# Editing a minibinder against a Yaniella STAS/SEC14 protein

A tryptophan, with its broad double ring, sits on a helix of our target, a STAS/SEC14 domain-containing protein from Yaniella. It belongs to a mostly helical site that mixes leucines and alanines with a few charged side chains.

Target sequence: MIDSLQLNDNLITIKVSGTVDRDDWQQVTDMVNEALEHHERVSVLADLTHLDSFTAGAVYEDTKLGIKNLGSLDHFDKIAVLTEQQWLERGAQVAEKLLPNVDVRVFDTAETQQAHRWVTNAS

Starting minibinder, 92 residues: SEELKRRVEEALEEFRRTNERQFERFRRNPGRYSPEARRLLLAPFAFFRFFPGGALQHLAERPDELSEEDRRDIERILDLFDEVIRRLRRLQ

Modelled complex:
Amino acid sequence: MIDSLQLNDNLITIKVSGTVDRDDWQQVTDMVNEALEHHERVSVLADLTHLDSFTAGAVYEDTKLGIKNLGSLDHFDKIAVLTEQQWLERGAQVAEKLLPNVDVRVFDTAETQQAHRWVTNAS
Amino acid sequence: SEELKRRVEEALEEFRRTNERQFERFRRNPGRYSPEARRLLLAPFAFFRFFPGGALQHLAERPDELSEEDRRDIERILDLFDEVIRRLRRLQ
């Protein structure tokens, strides 16, 4: 579930716990779209410390949307991820290597302030 | 069950191999790829291999915890991966 979801300037700050389902994913997508009405690029700080899983429905909708809307990667600047879980770390690390215009970085759960400072720094 | 876990692992491995081969070709000669081919190659790489692939693998590790609806959604994801793999191969 989404514990908090906030837009401040071009920064989306998300905190989740437990399971992220299809409705949670839609809320995040709606906020990204809202931020892009006022900014060419958005940055994300995602606190996934207490995330257990995504539902198969959330993964399906994300997969379907990504195939339908190829090329949306230009809309992101920096993505900071707070997690200690290996499956999320692997995802973020490879995304960083493959997204030429997006900076993706993983931070330990004790590094919240460092993550915030990094994601708000201008590139 | 165990068959679903095996199918997920096989699809992710096939996707990984296909993606790595096509991305390496792209890195060596990006100018030969149309804008649509670039979008197909990079968007699935960025979103599906790592976040949805990692999430999918995580779900498949506990098959007994999956509802019937979850299993159907996983099968739909595998069908989408098959389609993406076919499109990636045609970028040759």

None of these binders has been made or tested, so every structure and outcome here is computed rather than measured. The binder has three helices and meets the target mainly through helices 2 and 3. Each new design edits the best one so far, called the working design, and is compared with it.

## 1. I77N+V84L

I77N+V84L is likely to be very detrimental to binding, relative to the starting design. On binder helix 3, I77 originally rests against the target's V59 and Y60, and V84 against its I67. The edited binder has no reliable placement on the target. A polar asparagine may suit that greasy patch poorly, or leucine may crowd its neighbours, but the two effects cannot be separated. Both edits are dropped.

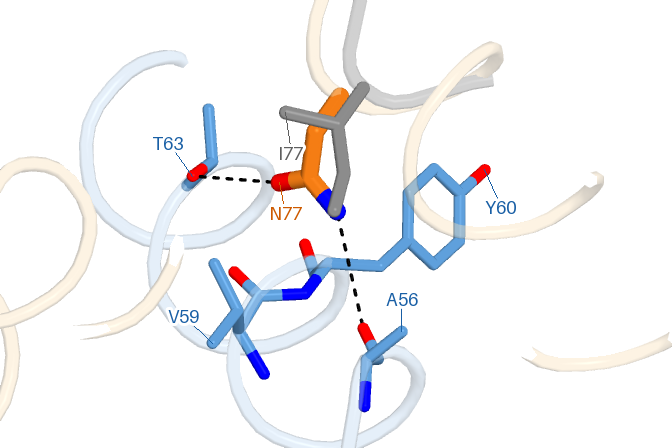
Binder edit I77N near target A56, V59, Y60 and T63, with the old side chain gray, the new one orange and target residues blue. Each close-up shows one of several predicted models, with close polar atoms joined by dashes; the text goes by what most predictions agree on, which may be fewer bonds.

## 2. P44Y+F51L

The P44Y+F51L variant shows improved predicted binding. On binder helix 2, Y44 keeps proline's contact with target L70, while L51 reaches target G91 where phenylalanine had no steady partner. The whole binder shifts, bringing its F47 against target L70 and its A55 against target V59, though its F23 leaves target L98. Either edit could be behind the new seating, and both enter the working design.

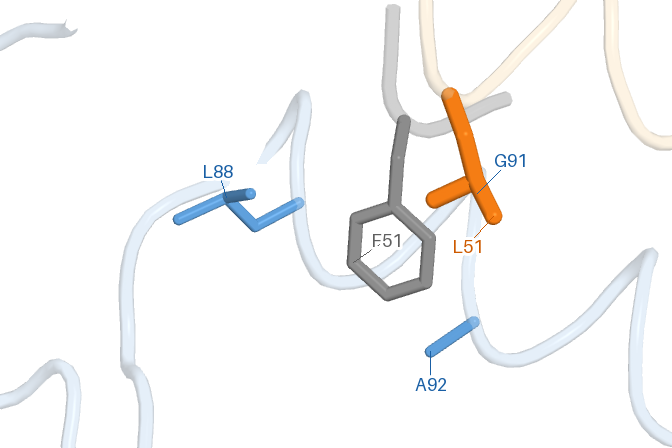
Binder edit F51L beside target L88, G91 and A92.

## 3. D73N

D73N is expected to leave this binder less able to bind the target. On helix 3, D73 forms a salt bridge with target R22 and a hydrogen bond to the backbone of target G57. Asparagine still lies against target A56 and G57 but makes neither polar interaction, which probably explains the cost in this setting. D73 stays.

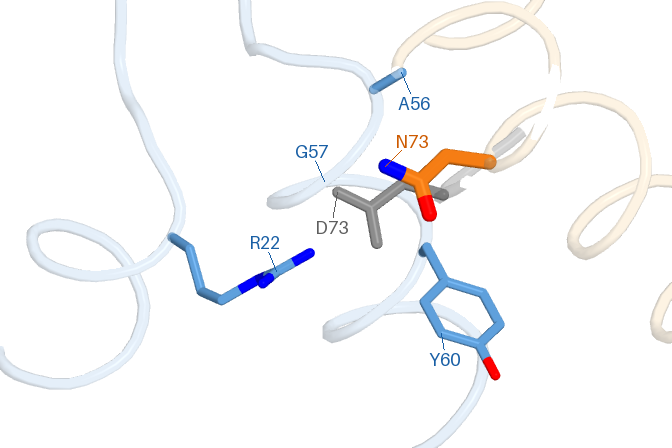
Binder edit D73N with target R22, A56, G57 and Y60.

## 4. R76F

The R76F edit sharply reduces predicted affinity. R76, on binder helix 3, leans on target Y60 and holds its positive charge close to that of target R22. Phenylalanine removes this repulsion, yet no convincing bound arrangement emerges. Perhaps a rigid ring cannot fit beside Y60 as a flexible arginine can. The edit is discarded.

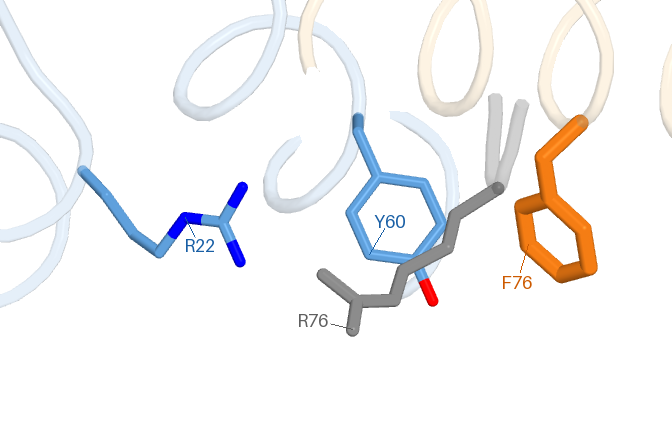
Binder edit R76F next to target R22 and Y60.

## 5. F45Y+F48I

Relative to the working design, F45Y+F48I is likely neutral for binding. On binder helix 2, Y45 touches target L98 just as phenylalanine does. I48 gives up the old ring's contacts with target T63 and I67, while binder L40 picks up target L70. These changes may offset each other, and neither edit is kept.

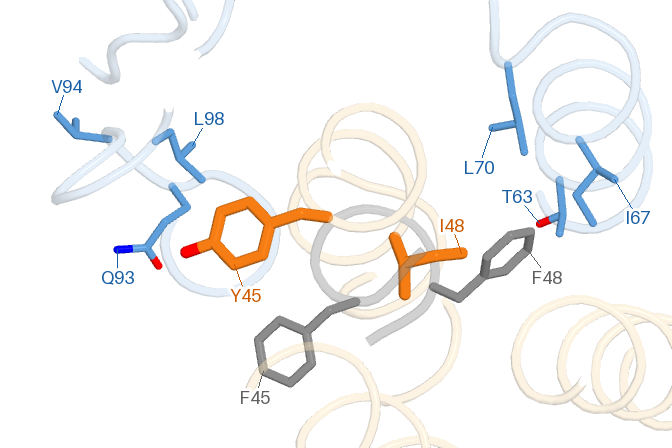
Binder edits F45Y+F48I among target T63, I67, L70, V94 and L98.

## 6. E69L+F81W

The E69L+F81W variant shows greatly reduced computed binding. Both positions lie on binder helix 3, where E69 only grazes target R22 and F81 only brushes target T63. After the edits, the binder's position is uncertain. Losing an acid near arginine could matter, as could the bulk of tryptophan, but such light contacts do not settle it. The working design is unchanged.

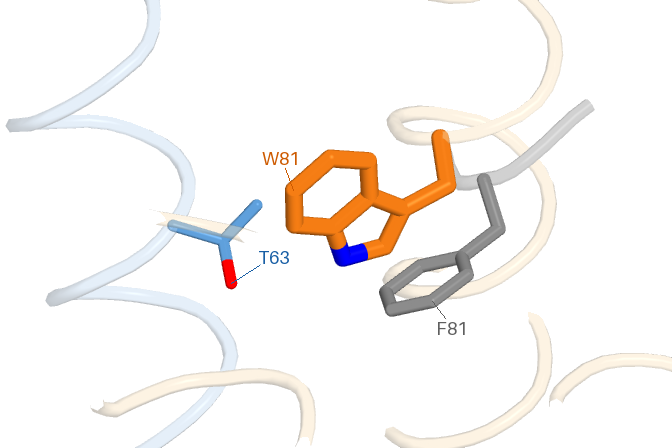
Binder edit F81W beside target T63.

## 7. R76G

R76G is predicted to leave the binder better able to bind the target. Glycine keeps only a trace of arginine's contact with target Y60, but removes the positive charge beside target R22. Elsewhere, binder F48 gains target G66 and L70. Read alongside R76F, this suggests that shedding the charge helps provided no bulky ring takes its place. G76 is carried forward.

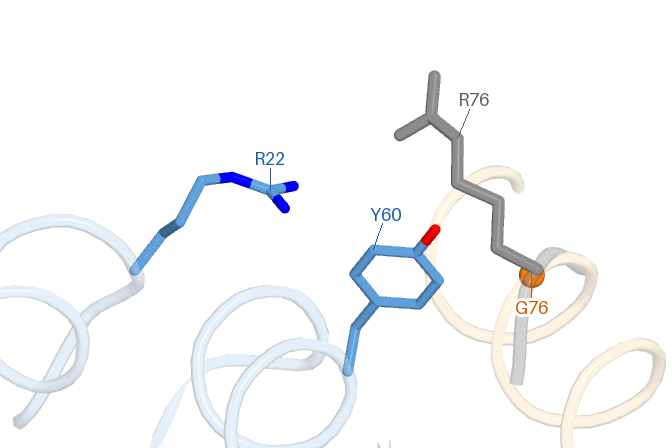
Binder edit R76G with target R22 and Y60.

## 8. L42F+L80F

The L42F+L80F pair strongly reduces modelled affinity. On binder helix 2, L42 touches target L98, while L80 on helix 3 nestles among the target's Y60, T63, K64 and I67. With both phenylalanines, no dependable complex is predicted. Overfilling the snug space around position 80 is plausible, though L42F may share the blame. Both leucines stay.

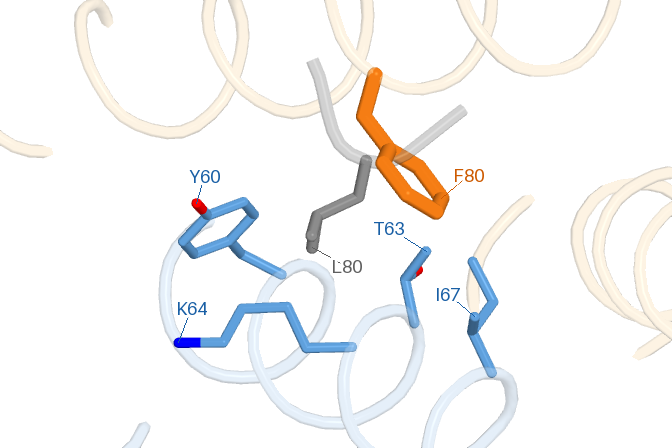
Binder edit L80F among target Y60, T63, K64 and I67.

## 9. R49E

R49E is likely neutral for binding, compared with the working design. R49 on binder helix 2 has no lasting target contact here, whereas glutamate touches target V94. Nearby contacts reshuffle, with binder F50 trading target V94 for A92. Since a full charge reversal changes so little, charge seems unimportant at this position. The edit is not adopted.

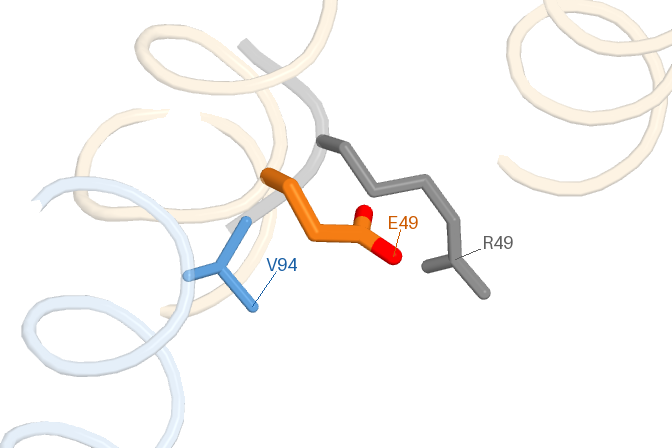
Binder edit R49E near target V94.

## 10. F47R

The F47R variant shows stronger predicted binding. F47 on binder helix 2 lies against target G66. Arginine instead forms a salt bridge with target D62, donates a hydrogen bond to that residue's backbone and touches target L70. It seems well matched to this mixed surface, offering a hydrocarbon stalk for the leucine and a charged tip for the acid. Although some binder contacts with target F54 disappear, R47 joins the working design.

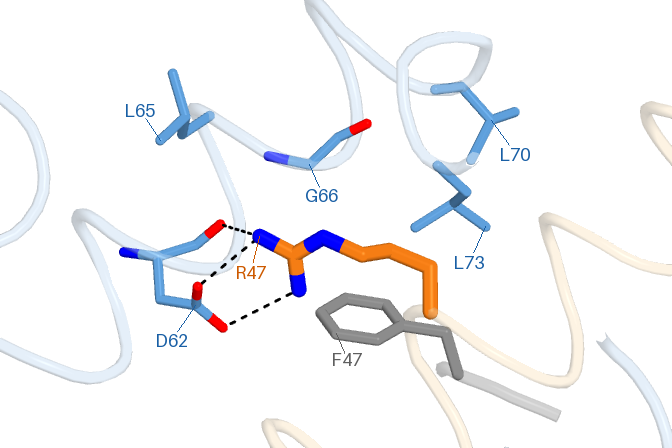
Binder edit F47R with target D62, L65, G66, L70 and L73.

## 11. F45I+H58Q

F45I+H58Q is expected to make the binder better at binding the target. On helix 2, I45 holds on to target L98 but lets go of target V94. Binder Q58 settles against target W87, where histidine only skimmed the target's D52, S53 and W87. Closer packing on the tryptophan may help, but neither edit is tried alone. Both are kept.

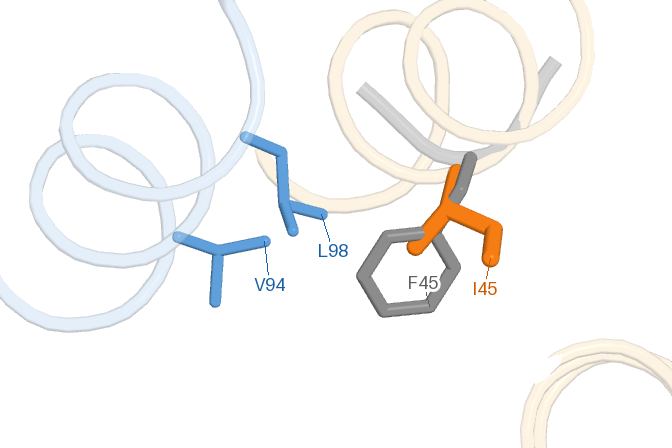
Binder edit F45I beside target V94 and L98.

## 12. D73N

On the current working design, D73N is about neutral for predicted affinity. The salt bridge to target R22 and the hydrogen bond to target G57 vanish as in design 3, but this time asparagine hydrogen-bonds to R22. That substitute, or the edits adopted since, may cushion the loss. An edit's effect can depend on the binder around it. D73 remains.

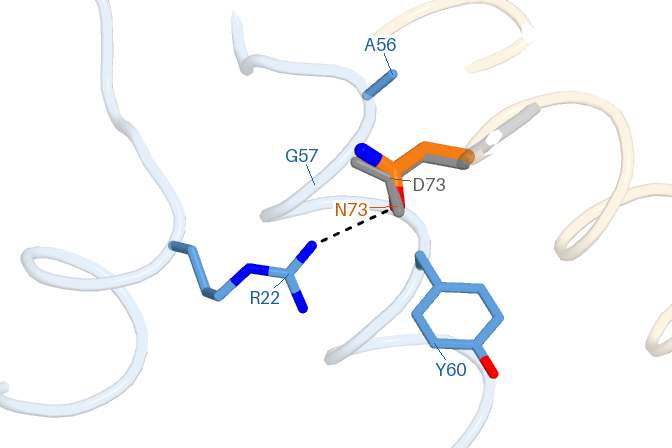
Binder edit D73N near target R22, A56, G57 and Y60.

## 13. R49G+L51H

R49G+L51H is likely to be highly detrimental to binding. On binder helix 2, R49 by now touches target V94, and glycine loses that contact. Binder L51 sits against target F54 and W87; histidine keeps W87 and hydrogen-bonds to target D62, but leaves F54. Binder Q58 also slips off W87. The new bond may be poor payment for hydrophobic packing, and glycine may loosen the helix. Neither edit is retained.

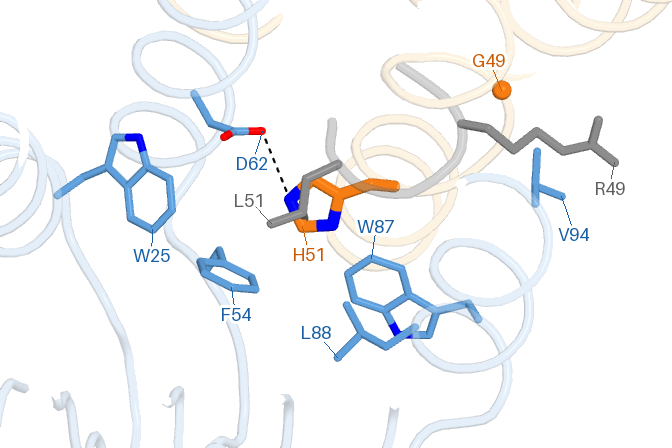
Binder edits R49G+L51H with target W25, F54, D62, W87 and V94.

## 14. L42R+A43L

The L42R+A43L variant shows improved modelled binding. On binder helix 2, R42 preserves leucine's contact with target L98. Binder A43 reaches only target L70, whereas L43 extends to the target's L73 and D74 as well. Binder R39 also gains a salt bridge with target D74. Leucine plausibly fills spare room, though the credit belongs to the pair. Both edits go forward.

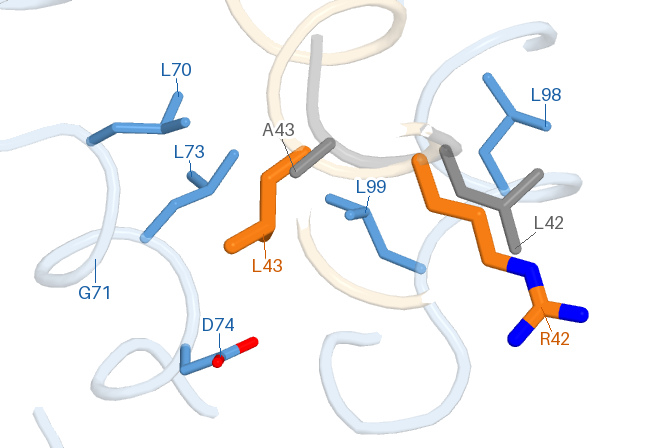
Binder edits L42R+A43L among target L70, L73, D74, L98 and L99.

## 15. A55Q

A55Q is predicted to leave the binder far less able to bind. A55 on helix 2 fits against target V59 and W87. Glutamine keeps both and adds packing and a backbone hydrogen bond with target F54. Further along the helix, however, binder A46, R49 and F50 lose target A95, V94 and A92, respectively. The longer side chain may lever the helix out of place. A55 stays.

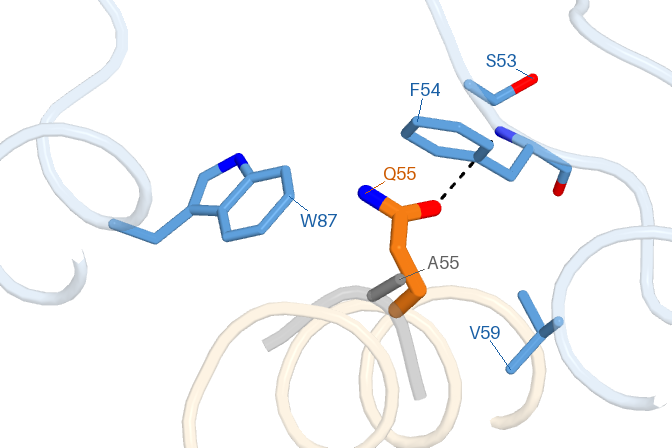
Binder edit A55Q beside target S53, F54, V59 and W87.

## 16. E2G

The E2G edit is essentially neutral for computed affinity. Position 2 lies at the start of binder helix 1, where neither glutamate nor glycine has a steady contact with the target, so there is presumably little to gain or lose. The working design keeps E2.

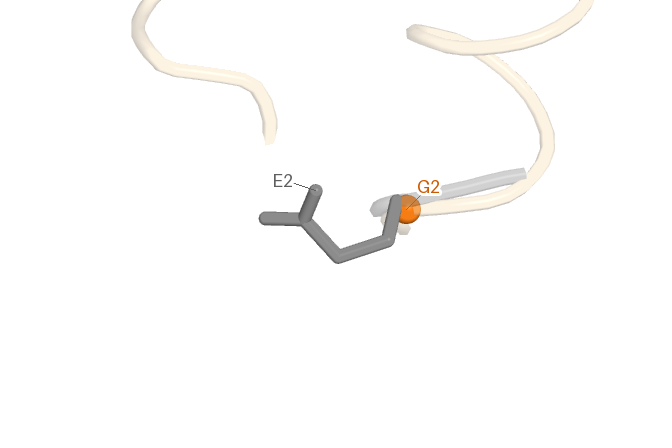
Binder edit E2G, with no target residue close enough to draw.

## 17. G54I

G54I is likely detrimental to binding, relative to the working design. G54 on binder helix 2 scarcely meets target W87, while isoleucine presses against it. Some other contacts form, but binder A46 and R49 lose target A95 and V94, as with A55Q. Added bulk here may disturb the seating of the helix. The edit is set aside.

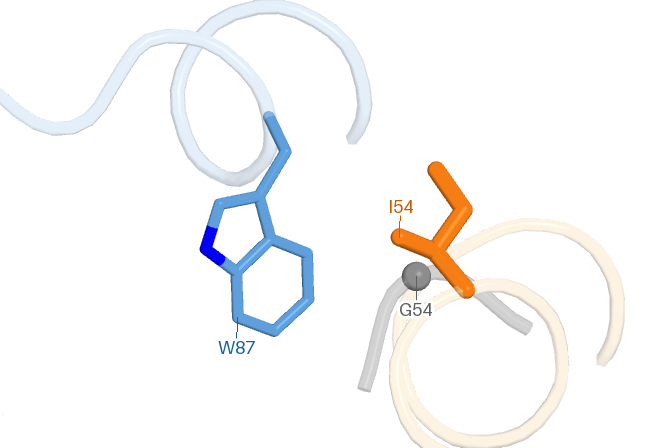
Binder edit G54I next to target W87.

## 18. F48N+A55V

The F48N+A55V variant shows much weaker predicted binding. On binder helix 2, F48 covers target T63, G66 and I67, and A55 meets target V59 and W87. The edited binder cannot be placed with any certainty. Asparagine may be too polar for its patch, and branched valine may crowd a spot that also disfavors glutamine. Neither edit is kept.

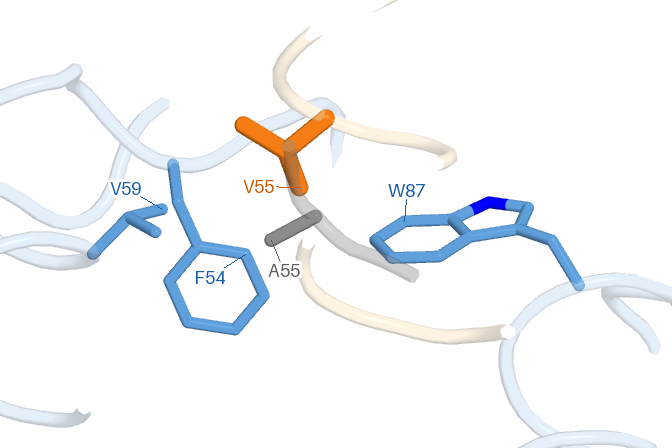
Binder edit A55V with target F54, V59 and W87.

## The resulting binder

The best overall is design 14, which carries L42R+A43L+P44Y+F45I+F47R+F51L+H58Q+R76G. It is predicted to bind far better than the starting design, and its interface is modelled with confidence.

Final sequence: SEELKRRVEEALEEFRRTNERQFERFRRNPGRYSPEARRLLRLYIARFRFLPGGALQQLAERPDELSEEDRRDIEGILDLFDEVIRRLRRLQ

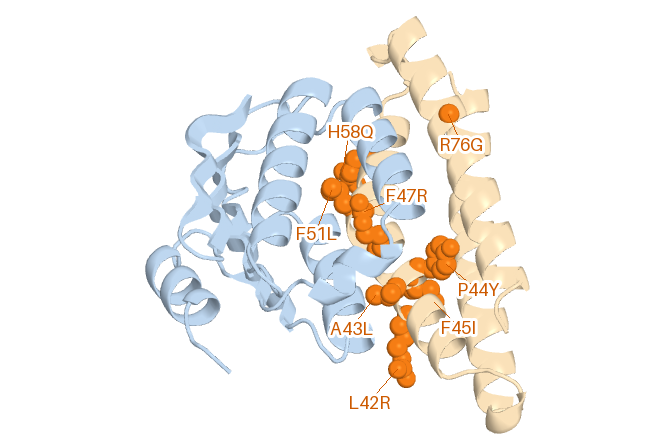
The final complex, with the target pale blue, the binder pale orange and side chains that differ from the start as orange spheres.

## What this target wants from a binder

The predictions favor a largely hydrophobic face on binder helix 2. Its L43 and Y44 cover target L70, its I45 and A46 meet target L98, and its L51 and Q58 lie against target W87. Most of these arrive in paired edits, so their individual worth is uncertain. Near W87, binder positions 54 and 55 do best as glycine and alanine, and larger residues fare worse even when they add contacts.

On helix 3, the predictions favor keeping the aliphatic I77, L80 and V84 against the target helix that runs through V59, Y60, T63 and I67. Paired edits that bring polarity or extra bulk to this face all do badly.

Charge is favored where it has a partner: binder R47 with target D62, binder R39 with target D74, and binder D73 with target R22, although the value of that last pair depends on context. At binder position 76, glycine is preferred to both a positive charge and a rigid ring. Overall, the predictions advise against like charges at close range and against enlarging side chains that already fit snugly.